Side-chain changes at the interface of a minibinder and a rubrerythrin-domain protein

The target is a rubrerythrin diiron-binding domain-containing protein from Thermococcus.

Target sequence: MGERTYDHLKKAIEDLQRLSPQELLSYWIQNELKLAETCRSLSNYAKEVRWGNDASNLCERLAELSVETAEKLMAEYQKRFGTSELSPTNVEPIELLLSLKDLKRTLKTGRIEDVIKTLLETQRVMREIYSSLASKTSDERLSELFSALSELSRRRYSTLKEMLDRTQ

Starting sequence of the 78-residue minibinder: MYELTPEEQREYEAGRAEIRRLAREAGRRGREALDRFERFPFPLAFEVYGRFRRRNGGEALVSFRRFARSLARQYLRR

The two are predicted to dock like this:
Amino acid sequence: MGERTYDHLKKAIEDLQRLSPQELLSYWIQNELKLAETCRSLSNYAKEVRWGNDASNLCERLAELSVETAEKLMAEYQKRFGTSELSPTNVEPIELLLSLKDLKRTLKTGRIEDVIKTLLETQRVMREIYSSLASKTSDERLSELFSALSELSRRRYSTLKEMLDRTQ
Amino acid sequence: MYELTPEEQREYEAGRAEIRRLAREAGRRGREALDRFERFPFPLAFEVYGRFRRRNGGEALVSFRRFARSLARQYLRR
Repeated sequence: MGERTYDHLKKAIEDLQRLSPQELLSYWIQNELKLAETCRSLSNYAKEVRWGNDASNLCERLAELSVETAEKLMAEYQKRFGTSELSPTNVEPIELLLSLKDLKRTLKTGRIEDVIKTLLETQRVMREIYSSLASKTSDERLSELFSALSELSRRRYSTLKEMLDRTQ
Repeated sequence: MYELTPEEQREYEAGRAEIRRLAREAGRRGREALDRFERFPFPLAFEVYGRFRRRNGGEALVSFRRFARSLARQYLRR
């Protein structure tokens, strides 16, 4: 992880700690939409380079998991705030902080291991952020939600690690 | 993606029209941001909204147009 990524992550954590519950849930719904898009792009790339049906299917399953997560976050959001209109924030999207914006360039190199390694680091960082948010929020329901998201990030990491091991 | 009912198609198009309306009112940077938003994540947002609506018995508290607009506003704040 580069020095610039560390600086952006530290700032993101500080900024996230100041968000209202409504802003925070809005932020994470948007992040899960971005992750789903990233995973579908990876699935399409795996098909194009004939990385194998198993690899493409795993990427699609990761995308589906992110779509389901966004849906569940929206349900909690609506239950809690009485609306499905999201609250925008000034906090940078997490995918920019975790170098996901470089995914297109990484895909062009044909180094699938580098793409998987980037996604692995993303999940490790997301797990740490979710665990921190869970421990610092006084709202028990939100704490449970972030704990569940931390566990989800752990599962995503395991799926990606298995995929990486099969390429080496 | 599943095949859309006529109602879902109308919701999708209403959302797209709203984003394009915001783009016409925006300056150059805002218009460029909303053009990107329309390519991504707008279609995925519609997919998630549809799943959410079905889970809630075919209803959502706000229309897709309002939901999509709230997402688009994030792209305009910076």

All structures and binding outcomes described here are computational predictions, and none has been measured.

1. V48A+L71E: predicted binding deteriorates sharply versus the starting design, which is retained. Val48, in the binder's second helix, originally rests against target Leu33, Val67, Ala70 and Glu71, while Leu71, in its third helix, meets target Gln30, Leu33 and Leu86. The variant cannot be placed reliably on the target. Shrinking one side chain and charging the other probably disrupts a largely hydrophobic patch, although their effects cannot be separated.

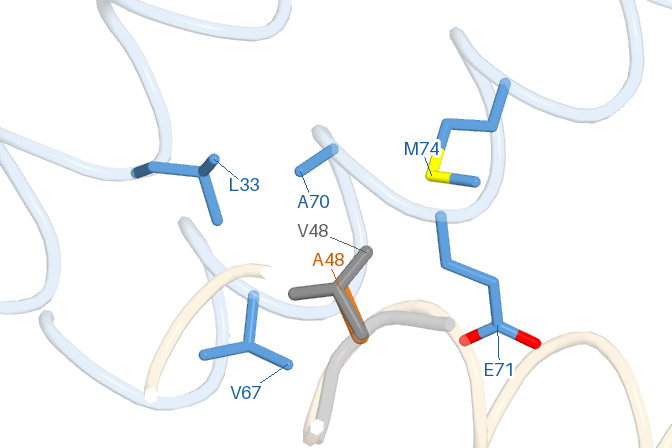
V48A is laid onto the earlier pose, with the old side chain gray, the new one orange and target Leu33, Val67, Ala70, Glu71 and Met74 blue. These views use one predicted model apiece and draw its polar contacts as dashes; the text goes by what most predictions agree on, which may be fewer bonds.

2. For this binder, V62I is predicted to hinder binding, and it is not kept. Both side chains at this loop position touch target Ser84 and Glu85, but elsewhere binder Phe40 loses contact with target Leu33. The unchanged local contacts do not explain the decline.

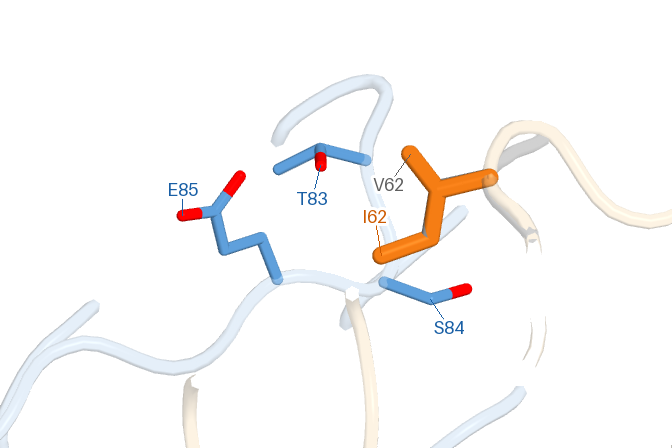
V62I is shown beside target Thr83, Ser84 and Glu85.

3. In this model, S70A appears to leave the binder far worse at binding the target. Binder Ser70, in the third helix, lies against target Glu85 and Leu86 and hydrogen-bonds to the Leu86 backbone. With alanine, no dependable bound arrangement emerges, plausibly because the hydroxyl is lost with nothing offered in exchange. The starting design stands.

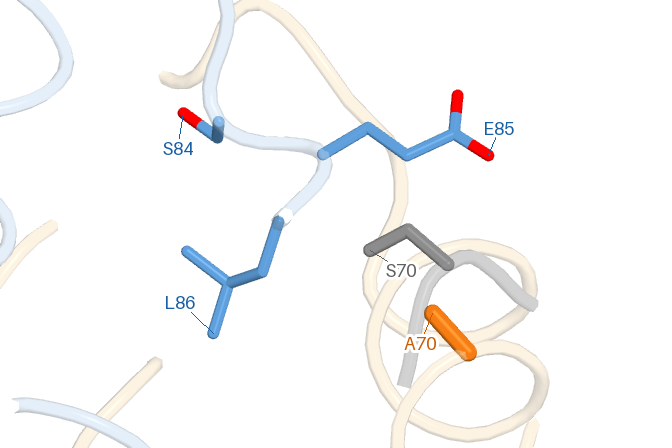
S70A is shown with target Ser84, Glu85 and Leu86.

4. Incorporating L61I is expected to leave affinity about the same. This binder loop residue keeps its backbone hydrogen bond to target Gln78 and its packing against Gln78 and Gly82. It no longer reaches target Thr83, and binder Phe40 parts from target Leu33 and Lys34, so these contacts seem dispensable here. The mutation is not carried forward.

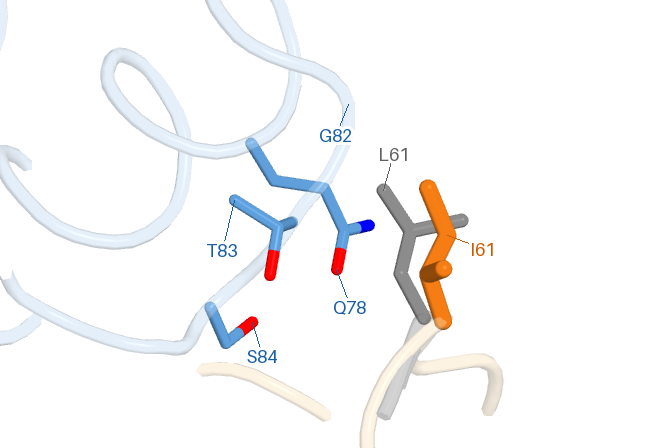
L61I is shown near target Gln78, Gly82, Thr83 and Ser84.

5. S70F renders the binder more potent in its predicted binding, and this variant becomes the best design so far. Phenylalanine gives up serine's hydrogen bond but spreads across target Gln30, Leu86, Ser87 and Pro88. Aromatic rings pack well against proline, and the broader contact probably repays the lost bond. Elsewhere, binder Pro41 now touches target Glu37, binder Phe40 leaves target Leu33 and Lys34, and binder Arg69 loses its salt bridge to target Glu85.

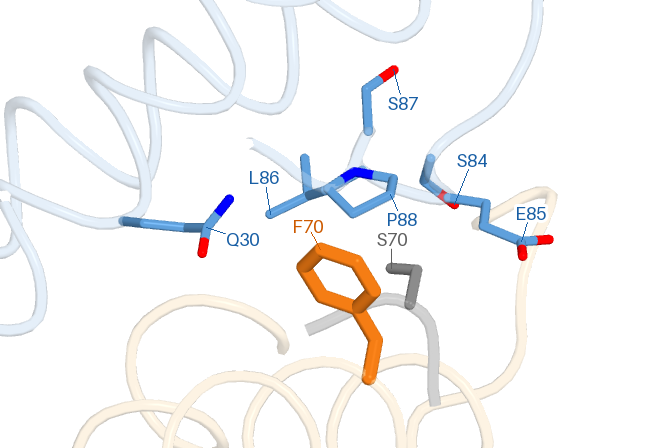
S70F is shown with target Gln30 and the stretch from Ser84 to Pro88.

6. In the F70L variant, the binder's modelled hold on the target is much weaker, so Phe70 stays. The ring's contacts with target Gln30 and Leu86 to Pro88 give way to an uncertain placement of the whole binder. Hydrophobicity alone seems insufficient: leucine, like alanine, supplies neither serine's hydrogen bond nor phenylalanine's broad, flat face.

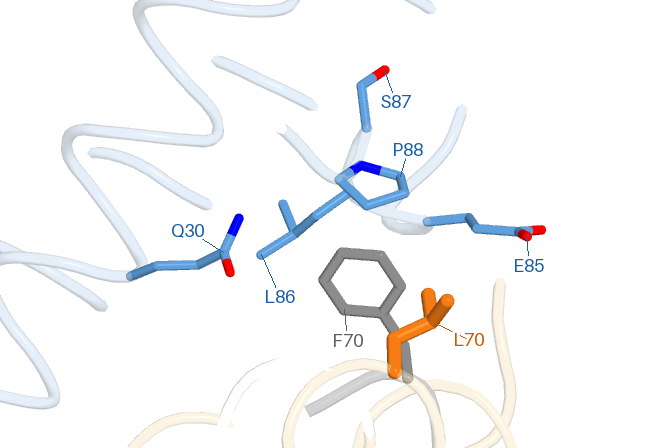
F70L is shown beside target Gln30, Glu85, Leu86, Ser87 and Pro88.

7. A26R+F52Y: computed binding deteriorates greatly versus the best design so far, and both mutations are dropped. Binder loop position 26 makes no lasting target contact before or after. In the second helix, Tyr52 preserves phenylalanine's packing against target Met74, Ala75 and Gln78 and adds a hydrogen bond to Gln78, while binder Leu61 loses its backbone bond to that residue. The hydroxyl may compete with the loop for Gln78, although an effect of Arg26 on the binder's fold cannot be excluded.

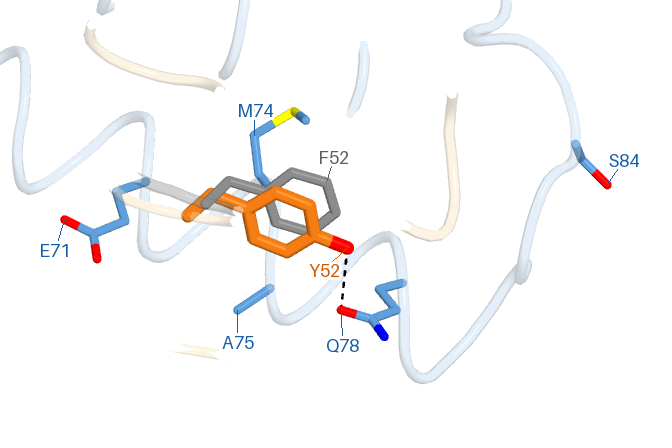
F52Y is shown among target Glu71, Met74, Ala75, Gln78 and Ser84.

8. For this binder, F52M+V62Y is predicted to hinder binding severely, and it is discarded. Met52 only grazes target Glu71, abandoning the ring's site on Met74, Ala75 and Gln78. Tyr62 meets target Met74, Gln78 and Ser84, whereas valine met Ser84 and Glu85. Binder Arg69 regains its salt bridge, but binder Pro41, Val48 and Leu61 each lose packing. Tyrosine may be a poor stand-in at the vacated site, though neither mutation is tested alone.

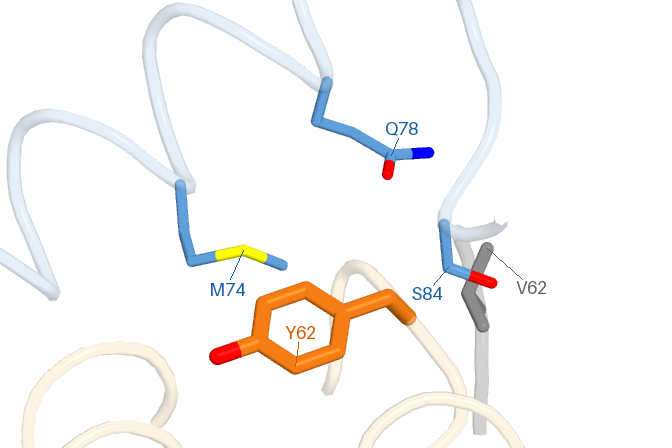
V62Y is shown with target Met74, Gln78 and Ser84, with the old binder laid onto the new pose.

9. In this model, E47R+L61M appears to leave the binder much worse at binding the target. Glu47, in the binder's second helix, forms a salt bridge with target Arg40 and touches Val67, whereas Arg47 finds no stable partner despite the nearby target Glu64. Met61 touches target Gln78 and Ser84 but lacks the earlier backbone hydrogen bond. The binder shifts, and its Arg51 loses a salt bridge to target Glu64. Repulsion from target Arg40 is a plausible cause, but the loop mutation may contribute, and neither is kept.

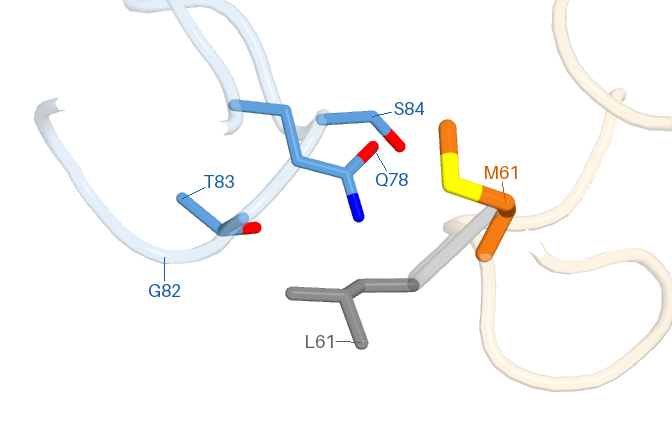
L61M is shown near target Gln78, Gly82, Thr83 and Ser84.

10. Incorporating E47D+Q74N is expected to reduce affinity greatly, and the pair is rejected. Beforehand, binder Glu47 pairs with target Arg40, and Gln74, in the binder's third helix, leans on target Pro88. Each mutation preserves the functional group but removes a methylene, and no well-defined complex results. Lost reach at either position could be responsible.

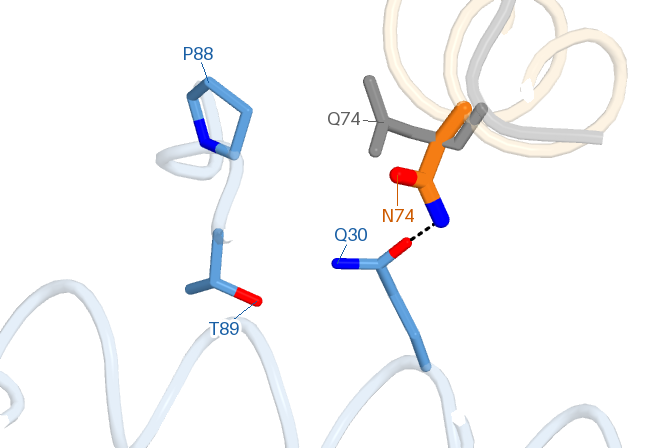
Q74N, from the paired mutations, is shown with target Gln30, Pro88 and Thr89.

11. Q74N alone renders the binder far less potent in its predicted binding, so Gln74 is retained. The bound arrangement is again unresolved, perhaps because asparagine is too short to lie against target Pro88 as glutamine does. This mutation could account for the preceding result by itself, which leaves the effect of E47D unknown.

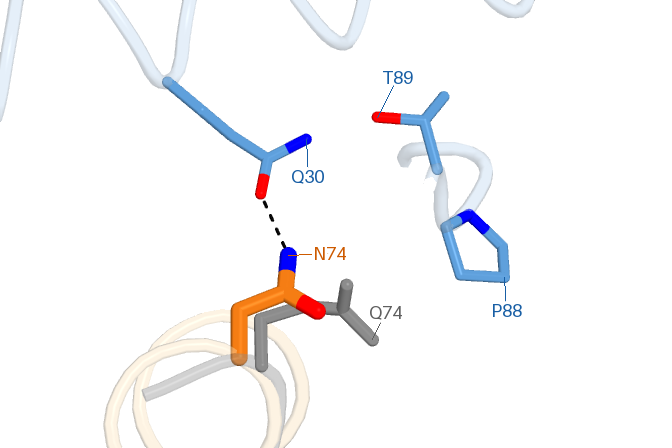
Q74N is shown beside target Gln30, Pro88 and Thr89.

12. In the R78W variant, the binder's computed hold on the target is weaker, and the mutation is not adopted. The binder's terminal Arg78 sits near the like-charged target Lys34, whereas tryptophan lies against target Gln30 and Pro93. Binder Leu44 and Ala45 gain contacts, but binder Pro41 leaves target Glu37, and the salt bridge from binder Glu47 to target Arg40 disappears. The new peripheral packing may come at the expense of more useful interactions.

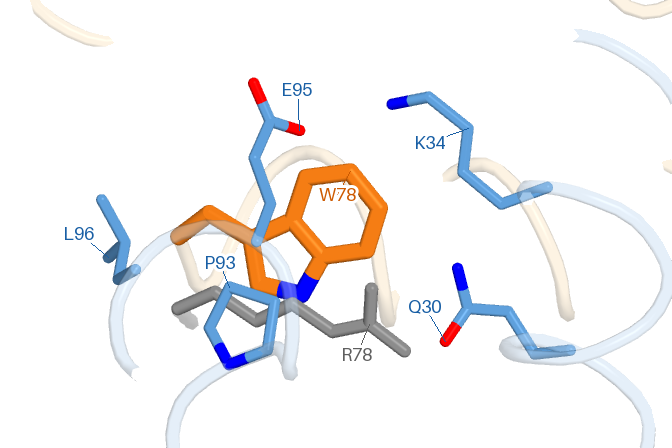
R78W is shown with target Gln30, Lys34, Pro93, Glu95 and Leu96, with the old binder laid onto the new pose.

13. R55S: predicted binding deteriorates steeply versus the best design so far, so Arg55 stays. From the binder's second helix, this arginine both packs against target Glu71 and forms a salt bridge with it. Serine has neither the length nor the charge, which probably explains why the variant finds no convincing position on the target.

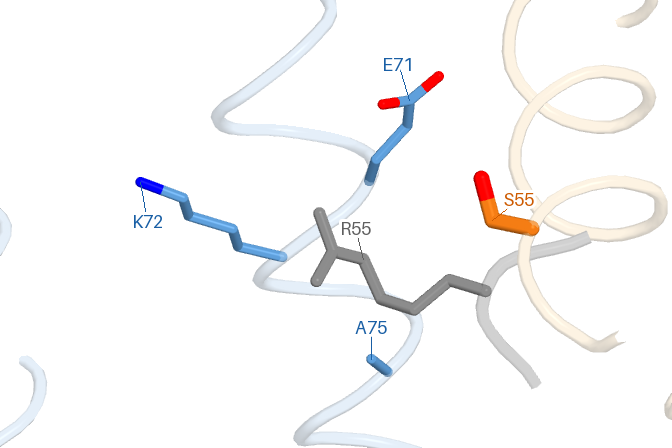
R55S is shown near target Glu71, Lys72 and Ala75.

14. For this binder, P41M is predicted to help binding, and it joins S70F in the best design so far. Pro41, in the binder's second helix, touches only target Glu37, while methionine also reaches Leu33 and Lys34. Its flexible, nonpolar chain probably suits the leucine and the aliphatic stems of the charged residues. Replacing proline may also steady the helix.

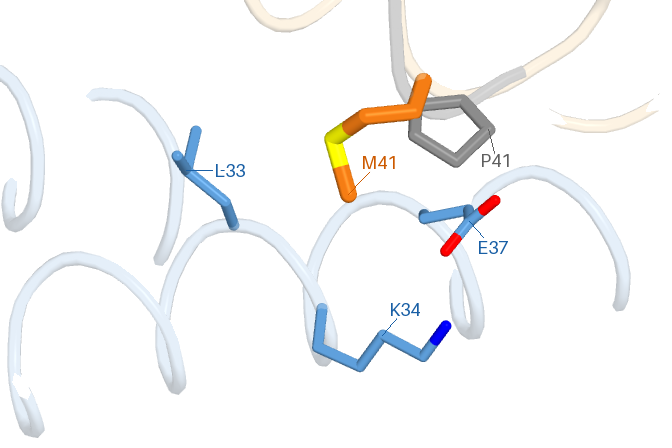
P41M is shown with target Leu33, Lys34 and Glu37.

15. In this model, L44I+R78Q appears to leave the binder better at binding the target, and both mutations are kept. In the binder's second helix, Leu44 contacts target Leu33, Ala36 and Glu37, and isoleucine exchanges Leu33 for Arg40. Binder Arg78 has no persistent contact in this background, and Gln78 only brushes target Lys34. Binder Tyr75 also gains packing against target Glu37. A closer fit at position 44 or less positive charge near Lys34 could contribute, but neither is isolated.

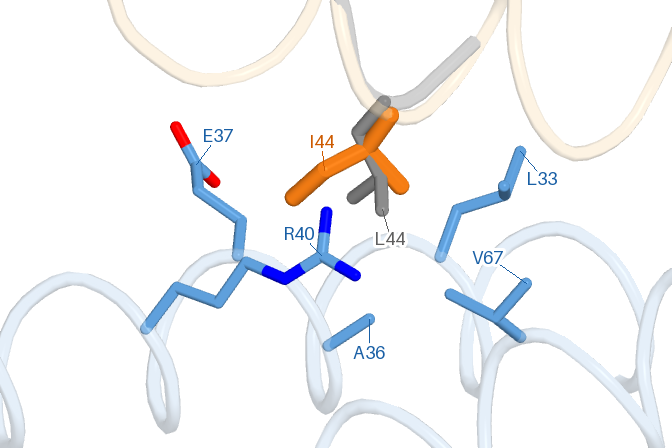
L44I is shown among target Leu33, Ala36, Glu37, Arg40 and Val67.

The best design overall carries P41M+L44I+S70F+R78Q and is predicted, with a confidently modelled interface, to bind far better than the starting design.

Final sequence: MYELTPEEQREYEAGRAEIRRLAREAGRRGREALDRFERFMFPIAFEVYGRFRRRNGGEALVSFRRFARFLARQYLRQ

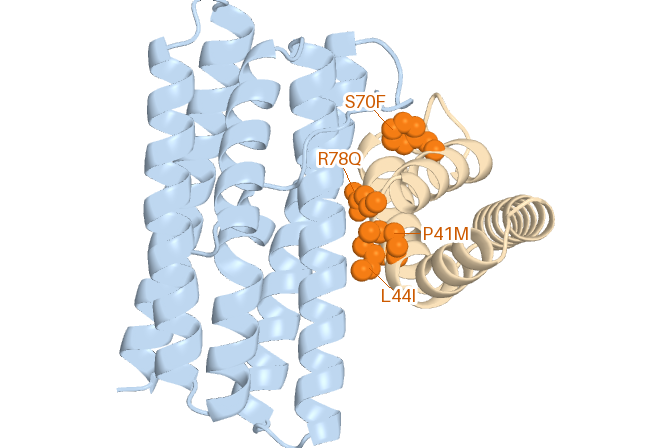
The final complex is shown with the target pale blue, the binder pale orange and the side chains that differ from the start as orange spheres.

For this target, the predictions favor nonpolar packing bordered by long charged side chains. Binder Met41, Ile44, Val48 and Leu71 cover the target helices around Leu33, Glu37 and Val67, and binder Phe52 occupies the site at target Met74, Ala75 and Gln78. Binder Glu47, Arg51 and Arg55 complement target Arg40, Glu64 and Glu71, respectively. Along the target loop from Gly82 to Pro88, the preferred binder residues are an aromatic Phe70, a full-length Gln74, valine at 62, and leucine or isoleucine at 61, with its backbone bond to target Gln78 intact.

The predictions disfavor alanine or leucine at binder position 70, shorter side chains at 55 and 74, isoleucine at 62 and tryptophan at 78. Less certainly, since these were changed only in pairs, they also argue against reversing the charge at 47, shrinking Val48, replacing Phe52 or placing a charge at 71.